Target, a DUF2249 domain-containing protein from unclassified Sulfurospirillum: MSELKQEIKVEGATVAFYTYKENDFEVIEFDSSSCVPPEPMINAMLGLELLKHSQMKLVMINHRSPVGLYPKIAEHFQTKESVLADGRVKVEVFYKEGVSDKADLSDKSCNG

Starting binder, a nanobody, numbered straight along the chain: QVQLQESGGGLVQPGGSLRLSCAASGRTFNINLMSWFRQAPGKEREFVAVALKVRGLTFYADSVQGRFTVSRDDAKNTVYLQMNSLKPEDTAVYYCAIAIQVAPLVFDYYWGQGTQVTVSS

The predicted pose of the binder on its target:
């Protein structure tokens, strides 16, 4: 069953981005499998800016494991990597437990 | 056609600094990315730094973060790389590259000829 994906505009991106719902998550997805360095990293970092709370995740489709990305995001994000049927790599990026609470609060709303 | 010319390479002692420049000429409007790569002998070309047109964003390889600064001057179609605290492992040919947006999400890529940076006592 295919999910309805809605294209969204991401300023500075070099590929199209899509949003959809999957189970309890709002997903931001892009495919960098045809990109050259540093574009996969650029697009991933831009996509991570769109994650507003712990029920959102970034999905990156790439031609190989994005080993250069992992150390850049490890402070706040956890990742799950899998291999697709066509040999491409799928990386899911989530806020780390506890950090997602801080990210949710990083909206910087000081009501008072 | 687009031509890229790097300059500013040379020999420097460890801990020293160099500033590279790369000027783009020809059909150079809509330069989305201005990048630096490097290639040491016997190694693959690796990403060093990139300056995006959008919001002045910059990104760096981990190995140079905090030591190198990339900047761009769009009026001159020129990208710079300020390299501080240089180490012997920074020795490489440094290449400038640009991505020119020719349509929505469609880019043409161009590379310079390279400039040698050697960090040695």
């Amino acid at each position: 069953m295919s999910e309805l994906k809605q294209e969204i505009k991401v300023e500075g991106a070099t590929v199209a981005f899509y949003t959809y719902k999957e189970n309890d998550f709002e997903v931001i997805e892009f495919d960098s499998s045809s990109c050259v360095p540093p574009e996969p990293m650029i697009n991933a970092m831009l996509g991570l800016e769109l994650l507003k709370h712990s029920q959102m995740k970034l999905v990156m489709i790439n031609h190989r494991s994005p080993v250069g990305l992992y150390p850049k995001i490890a402070e706040h994000f956890q990742t799950k990597e899998s291999v697709l049927a066509d040999g491409r790599v799928k990386v899911e990026v989530f806020y780390k437990e506890g950090v997602s609470d801080k990210a949710d609060l990083s909206d910087k709303s000081c009501n008072g | 056609q687009v031509q890229l010319q790097e300059s500013g390479g040379g020999l420097v002692q460890p801990g020293g600094s160099l500033r590279l420049s790369c000027a783009a000429s020809g059909r150079t409007f809509n330069i989305n990315l201005m990048s630096w790569f490097r290639q040491a002998p016997g190694k693959e070309r690796e990403f060093v730094a990139v300056a995006l047109k959008v919001r002045g964003l910059t990104f760096y390889a981990d190995s140079v973060q905090g030591r190198f600064t990339v900047s761009r001057d769009d009026a001159k179609n020129t990208v710079y790389l300020q390299m501080n605290s240089l180490k012997p492992e920074d020795t490489a040919v440094y290449y400038c590259a640009i991505a020119i947006q020719v349509a929505p999400l469609v880019f043409d890529y161009y590379w310079g000829q390279g400039t040698q940076v050697t960090v040695s006592s």

The site on the target combines a greasy helical surface (P37 and P38 leading into M41, I42, M45 and L46), acids at E11, E39 and E49, and a small loop running from G12 to A16. In the starting binder, L33, V50, L52 and F59 cover the greasy part, with framework F37 and F47 beside them. R55 forms salt bridges with the target's E11 and E49, D62 forms one with its K72, and Y109 hydrogen-bonds to its E39. L105 and F107 in CDR3 cover the loop. All structures and binding effects here are computed: plausible, but predictions rather than measurements.

### Step 1: A to G at 99, V to T at 106, F to Y at 107

All three changes are in CDR3. A99 and V106 have no steady contact with the target, while F107 packs against the target's T14. The combination is predicted to bind more weakly, so the starting binder remains the current lead. Y107 still covers T14, and its side chain adds contact with A13 and a hydrogen bond to that residue's backbone. The contacts therefore don't explain the loss, and the three changes can't be separated.

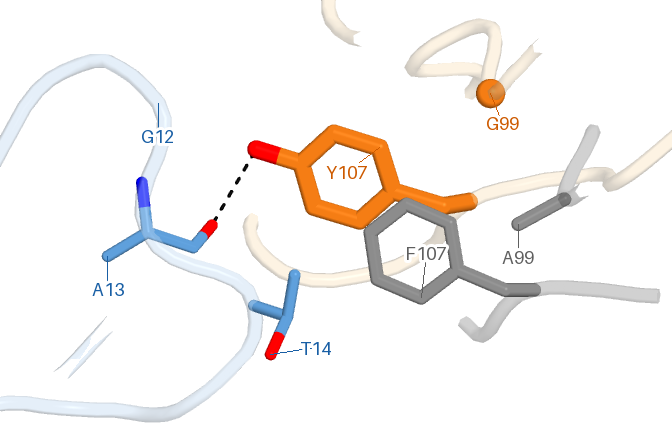
F to Y at 107 and A to G at 99, old side chains gray and new ones orange, with target G12, A13 and T14 in blue. Only one of the repeated predictions is pictured each time, with dashes for its possible hydrogen bonds; some don't hold up in repeat predictions, and the text doesn't count them.

### Step 2: L to I at 33, L to I at 57, L to M at 105

Each change swaps one greasy side chain for another. L33 in CDR1 touches the target's E39 and I42, L57 in CDR2 grazes L46, and L105 in CDR3 covers T14, V15 and A16. Together they are expected to reduce affinity, and none is kept. M105 holds all three loop contacts, but I33 loses E39. Elsewhere, F47 loses M41 and D62 loses its salt bridge with K72. These small losses are a likely reason, with no single change to blame.

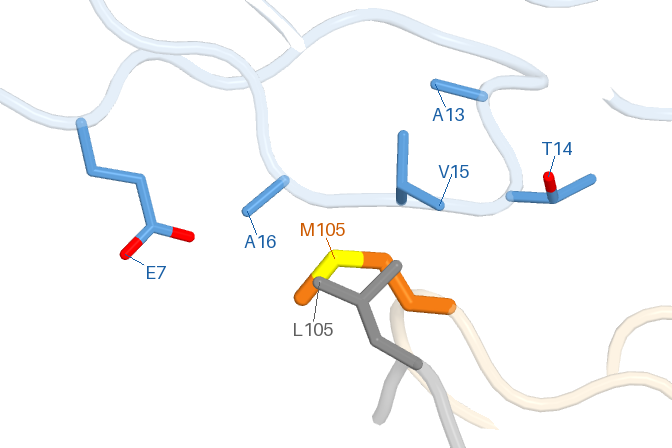
L to M at 105, with target E7, A13, T14, V15 and A16.

### Step 3: L to Y at 105

This change stands alone. L105 lies over the target's T14, V15 and A16. With tyrosine there, the binder is predicted to bind more tightly and becomes the current lead. Y105 keeps the three loop contacts and adds a hydrogen bond to the target's E7, which probably outweighs the packing Y109 loses against E39.

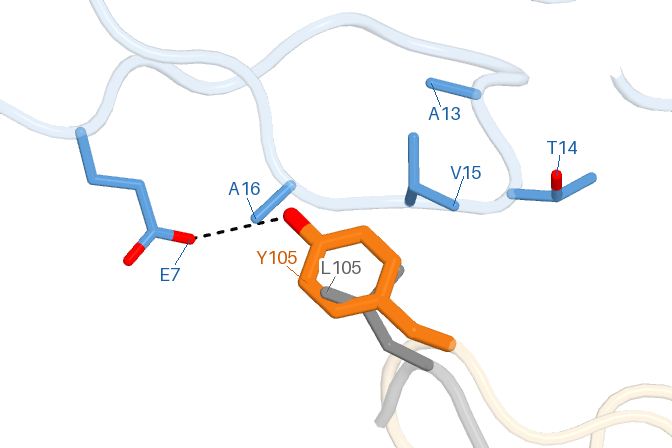
L to Y at 105, with target E7, A13, T14, V15 and A16.

### Step 4: V to Y at 50, F to Y at 59, Y to L at 105

V50 packs on the target's P38 and I42, F59 on M41, I42 and M45, and Y105 on the loop while bonding to E7. The trio is predicted to bind more weakly than the current lead, which stays as it was. Y50 keeps its contacts, Y59 trades I42 for K72, and L105 keeps the loop but gives up the E7 hydrogen bond. That lost bond may contribute, though the combination can't prove it.

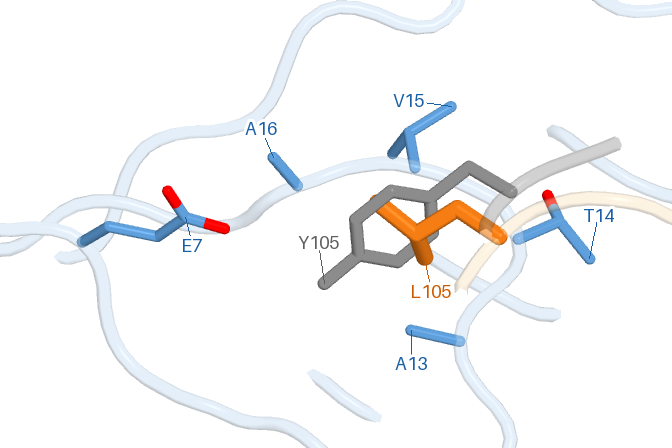
Y to L at 105, with target E7, A13, T14, V15 and A16.

### Step 5: G to T at 56, Y to E at 105, Y to F at 109

G56 has no steady contact. Y105 covers the loop and bonds to the target's E7, while Y109 packs on V36 and hydrogen-bonds to E39. This set is expected to reduce affinity greatly, so the current lead holds. The binder sits differently on the target: E105 now meets I8 and pairs backbone to backbone with K9, and F109 touches G12. Putting a negative charge near the acidic E7 probably doesn't help, but the changes aren't separated.

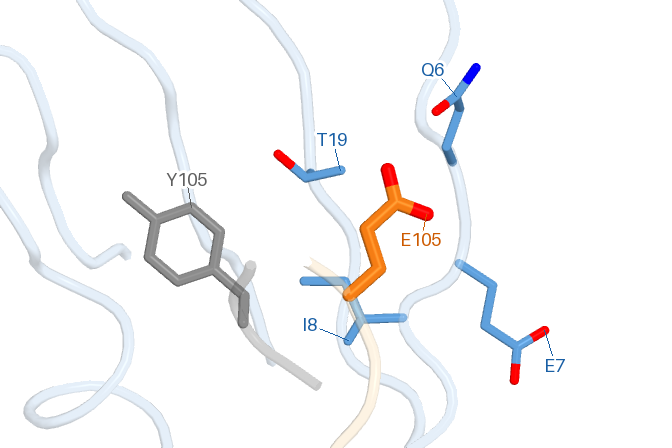
Y to E at 105, the old binder laid onto the new pose, with target Q6, E7, I8 and T19.

### Step 6: V to Y at 50

Here the CDR2 change is tried alone. V50 packs on the target's P38 and I42. The result is predicted to bind much more weakly, and valine stays. The model finds no reliable placement for this variant, so there are no new contacts to read. The larger side chain may be hard to fit among the current neighbors.

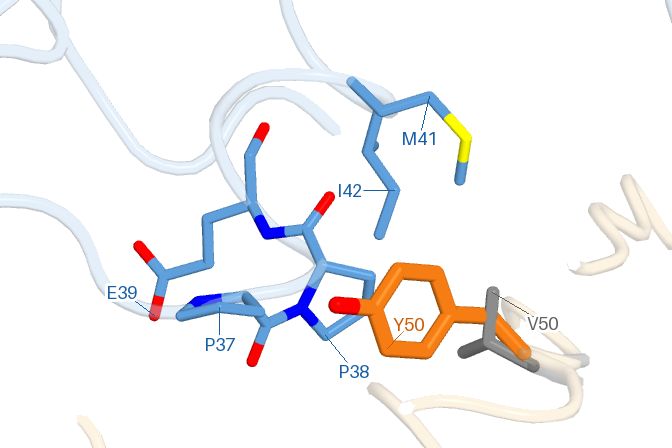
V to Y at 50, the variant laid onto the earlier design's pose, with target P37, P38, E39, M41 and I42.

### Step 7: P to R at 104, Y to L at 105, D to E at 108

Only Y105 has steady target contacts: T14, V15 and A16, plus the hydrogen bond to E7. P104 and D108 have none. A large drop in affinity is expected, and the current lead is unchanged. With no dependable pose, nothing shows which change matters. Losing the tyrosine's polar group is one possible factor.

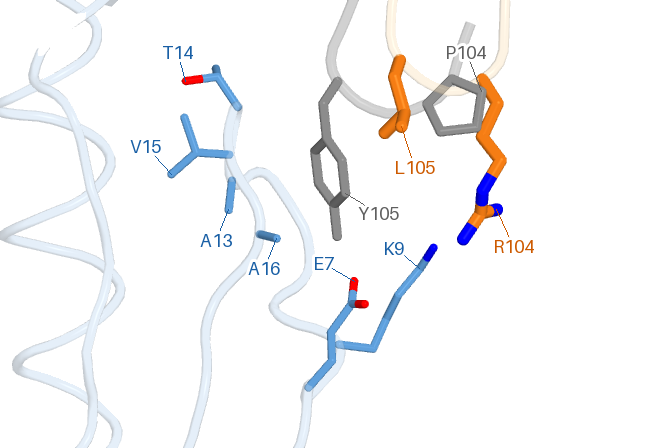
Y to L at 105 and P to R at 104, the variant laid onto the earlier design's pose, with target E7, K9, A13, T14, V15 and A16.

### Step 8: Y to I at 105

The same CDR3 residue changes alone, from a tyrosine that covers T14, V15 and A16 and bonds to E7 on the target. The isoleucine version is predicted to bind much more weakly, so Y105 stays. The pose shifts, and I105 reaches only V15. It is smaller than tyrosine and has no polar group, which likely explains both the lost coverage and the lost hydrogen bond.

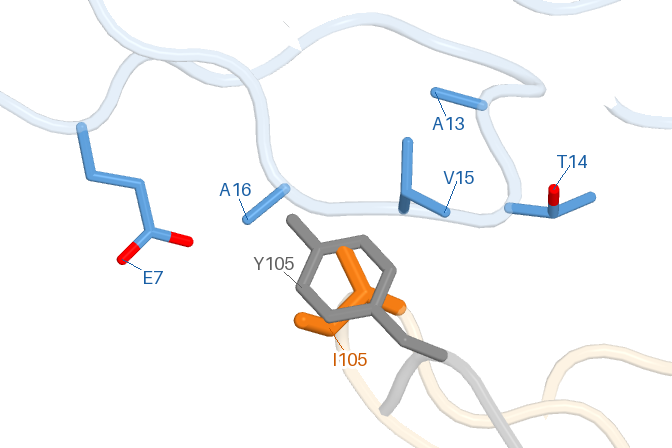
Y to I at 105, with target E7, A13, T14, V15 and A16.

### Step 9: V to Y at 50, L to S at 52, R to F at 55

All three sit in CDR2. V50 packs on the target's P38 and I42, L52 on I42, and R55 holds a salt bridge with E49. Affinity is expected to fall sharply, and nothing is carried forward. No trustworthy pose emerges. Serine offers less greasy surface than leucine, and phenylalanine can't replace arginine's charge, so both may contribute alongside Y50.

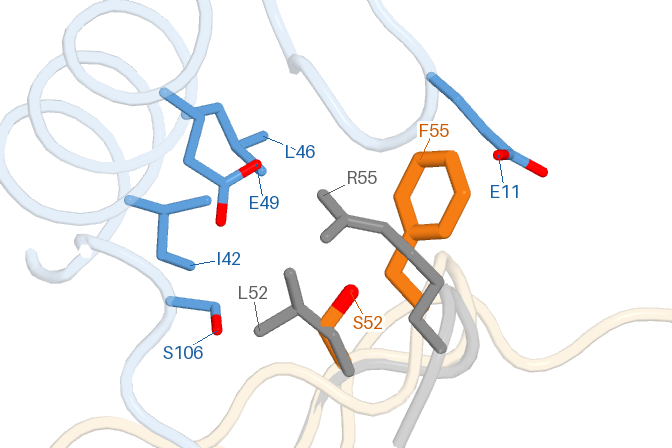
R to F at 55 and L to S at 52, the variant laid onto the earlier design's pose, with target E11, I42, L46, E49 and S106.

### Step 10: R to H at 55

Now R55 changes alone, putting its salt bridge with the target's E49 at stake. Histidine is predicted to bind much more weakly, and arginine remains in the current lead. The modelled placement is again unreliable. Histidine is shorter and usually mostly uncharged at neutral pH, so it is probably a poor partner for the acid.

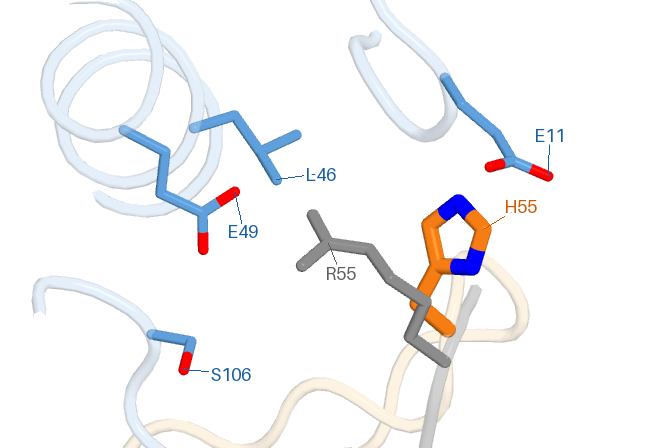
R to H at 55, the variant laid onto the earlier design's pose, with target E11, L46, E49 and S106.

### Step 11: N to T at 32, L to Y at 33, L to R at 57

N32 in CDR1 has no steady contact, L33 packs on the target's I42, and L57 in CDR2 only brushes L46 and E49. Together the changes are expected to enhance affinity, and all three enter the current lead. The pose shifts. Y33 covers P38, E39 and I42 and hydrogen-bonds to E39, R57 forms a salt bridge with E49, and Y109 packs on E39 again. T32 merely grazes G12. The new polar and charged pairings with target acids are the likely gain, though their shares are unknown.

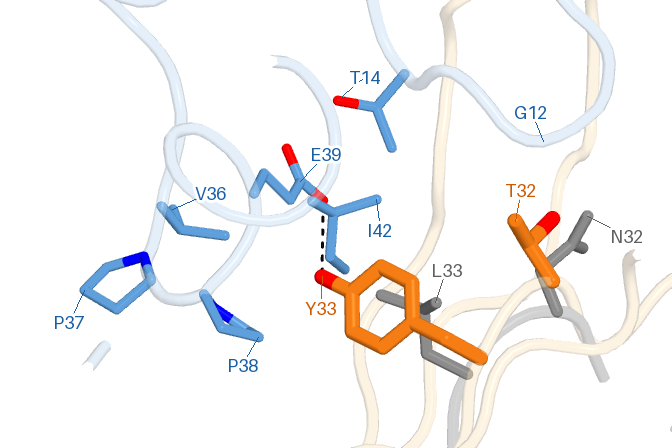
L to Y at 33 and N to T at 32, with target G12, T14, V36, P37, P38, E39 and I42.

### Step 12: Y to F at 33, R to K at 57, Y to V at 105

Y33 packs on P38, E39 and I42 and hydrogen-bonds to E39, R57 is bridged to E49, and Y105 covers the loop and bonds to E7, all on the target. The set is predicted to bind much more weakly, leaving the current lead in place. F33 keeps the packing but not the hydrogen bond. K57 keeps the salt bridge and adds L46. V105 touches only V15. The two lost hydrogen bonds and thinner loop coverage are plausible causes.

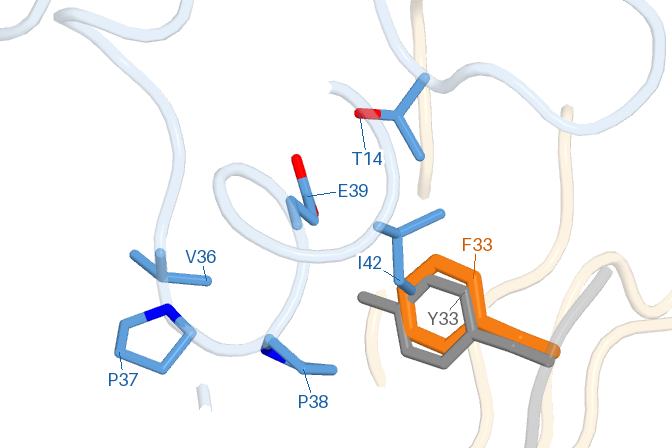
Y to F at 33, with target T14, V36, P37, P38, E39 and I42.

### Step 13: Y to F at 33, R to Q at 57, Y to D at 109

Y33 and Y109 both pack on and hydrogen-bond to the target's E39, Y109 also touches V36, and R57 is bridged to E49. Affinity is expected to drop a great deal, so none of the changes is kept. The model gives no pose worth interpreting. Glutamine lacks arginine's charge, and aspartate would bring a negative charge toward E39, so either could hurt.

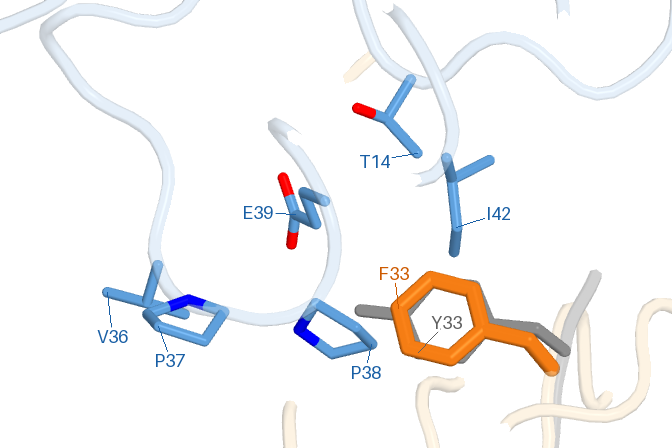
Y to F at 33, with target T14, V36, P37, P38, E39 and I42.

### Step 14: T to N at 32, V to Y at 50, Y to L at 105

T32 grazes the target's G12, V50 packs on P38, and Y105 covers the loop and bonds to E7. This combination is predicted to bind more tightly, and it becomes the current lead. Y50 spreads over P38, M41 and I42, F59 gains K72, and N32 lightly touches G12 and T14. L105 keeps its loop contacts without the E7 bond. The broader aromatic coverage at 50 may compensate. Y50 fared badly alone in step 6, so its value seems to depend on its surroundings.

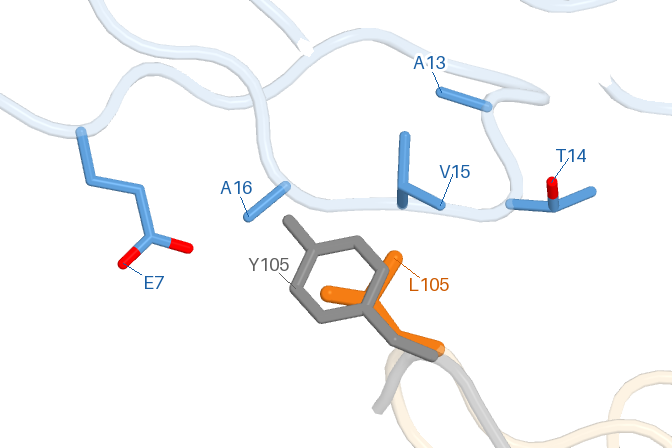
Y to L at 105, with target E7, A13, T14, V15 and A16.

### Step 15: S to T at 35

S35, at the end of CDR1, only skims the target's P38. Threonine is expected to leave affinity about the same, and serine is retained. T35 packs on P38 more firmly, but F37 loses its own contact there. One small gain probably offsets the other small loss.

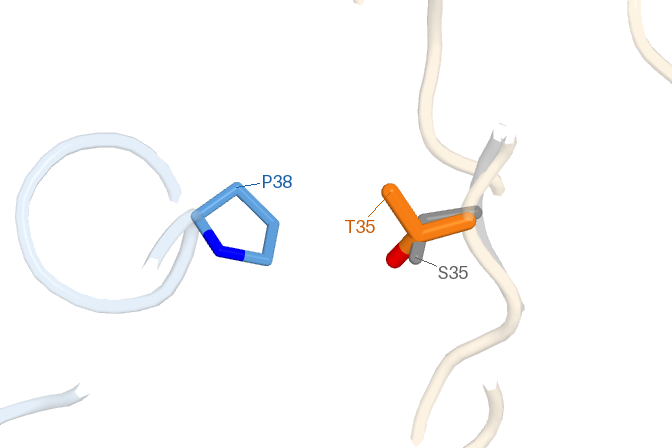
S to T at 35, with target P38.

### Step 16: Y to I at 50, V to Y at 54, R to A at 57

These CDR2 residues all touch the target in the current lead: Y50 packs on P38, M41 and I42, V54 on E11 and G12, and R57 bridges E49 while touching S106. The changed binder is predicted to bind much more weakly, and the current lead stands. I50 loses M41, Y54 adds L46, and A57 has no steady contact. R55 also loses its salt bridge with E11, and Y33 loses P38 and I42. Weaker charge pairing is a likely contributor, but the changes came together.

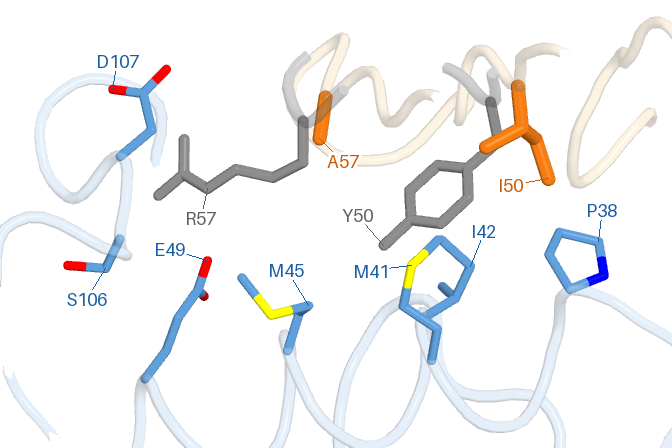
Y to I at 50 and R to A at 57, with target P38, M41, I42, M45, E49, S106 and D107.

### Where it ends up

The overall best is the binder from step 14. It differs from the start by Y33, Y50 and R57, and is predicted to bind much more tightly.

Final binder: QVQLQESGGGLVQPGGSLRLSCAASGRTFNINYMSWFRQAPGKEREFVAYALKVRGRTFYADSVQGRFTVSRDDAKNTVYLQMNSLKPEDTAVYYCAIAIQVAPLVFDYYWGQGTQVTVSS

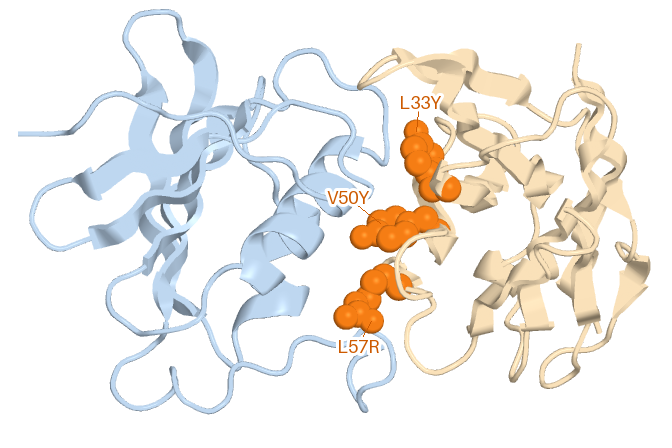
The whole final complex, target pale blue and binder pale orange, with side chains that differ from the start as orange spheres.

### What this target wants from a binder

The predictions favor an aromatic and greasy center flanked by positive charge. Over the target's P38, M41 and I42, they favor tyrosine at 33 and 50, leucine at 52 and phenylalanine at 59. Y33 also reaches E39, and both sets that removed its polar group fared much worse, though other changes came with them. Treat Y50 as dependent on context.

Facing E49 and E11, keep arginine at 55: histidine alone was costly in the predictions. Arginine at 57 also looks useful, but lysine, glutamine and alanine were each tried only in combination.

Over the T14 to A16 loop, position 105 needs a side chain that covers all three residues. Leucine and tyrosine can both do it, and which does better seems to depend on the rest of the binder. Isoleucine alone fell short, and valine, tried only in a set, covered just as little. Keep Y109 near V36 and E39, since the sets that replaced it did poorly. It also looks wise to avoid adding negative charge near the target's acids, though that was tested only in combinations, and to avoid trimming side chains that already fill the greasy surface.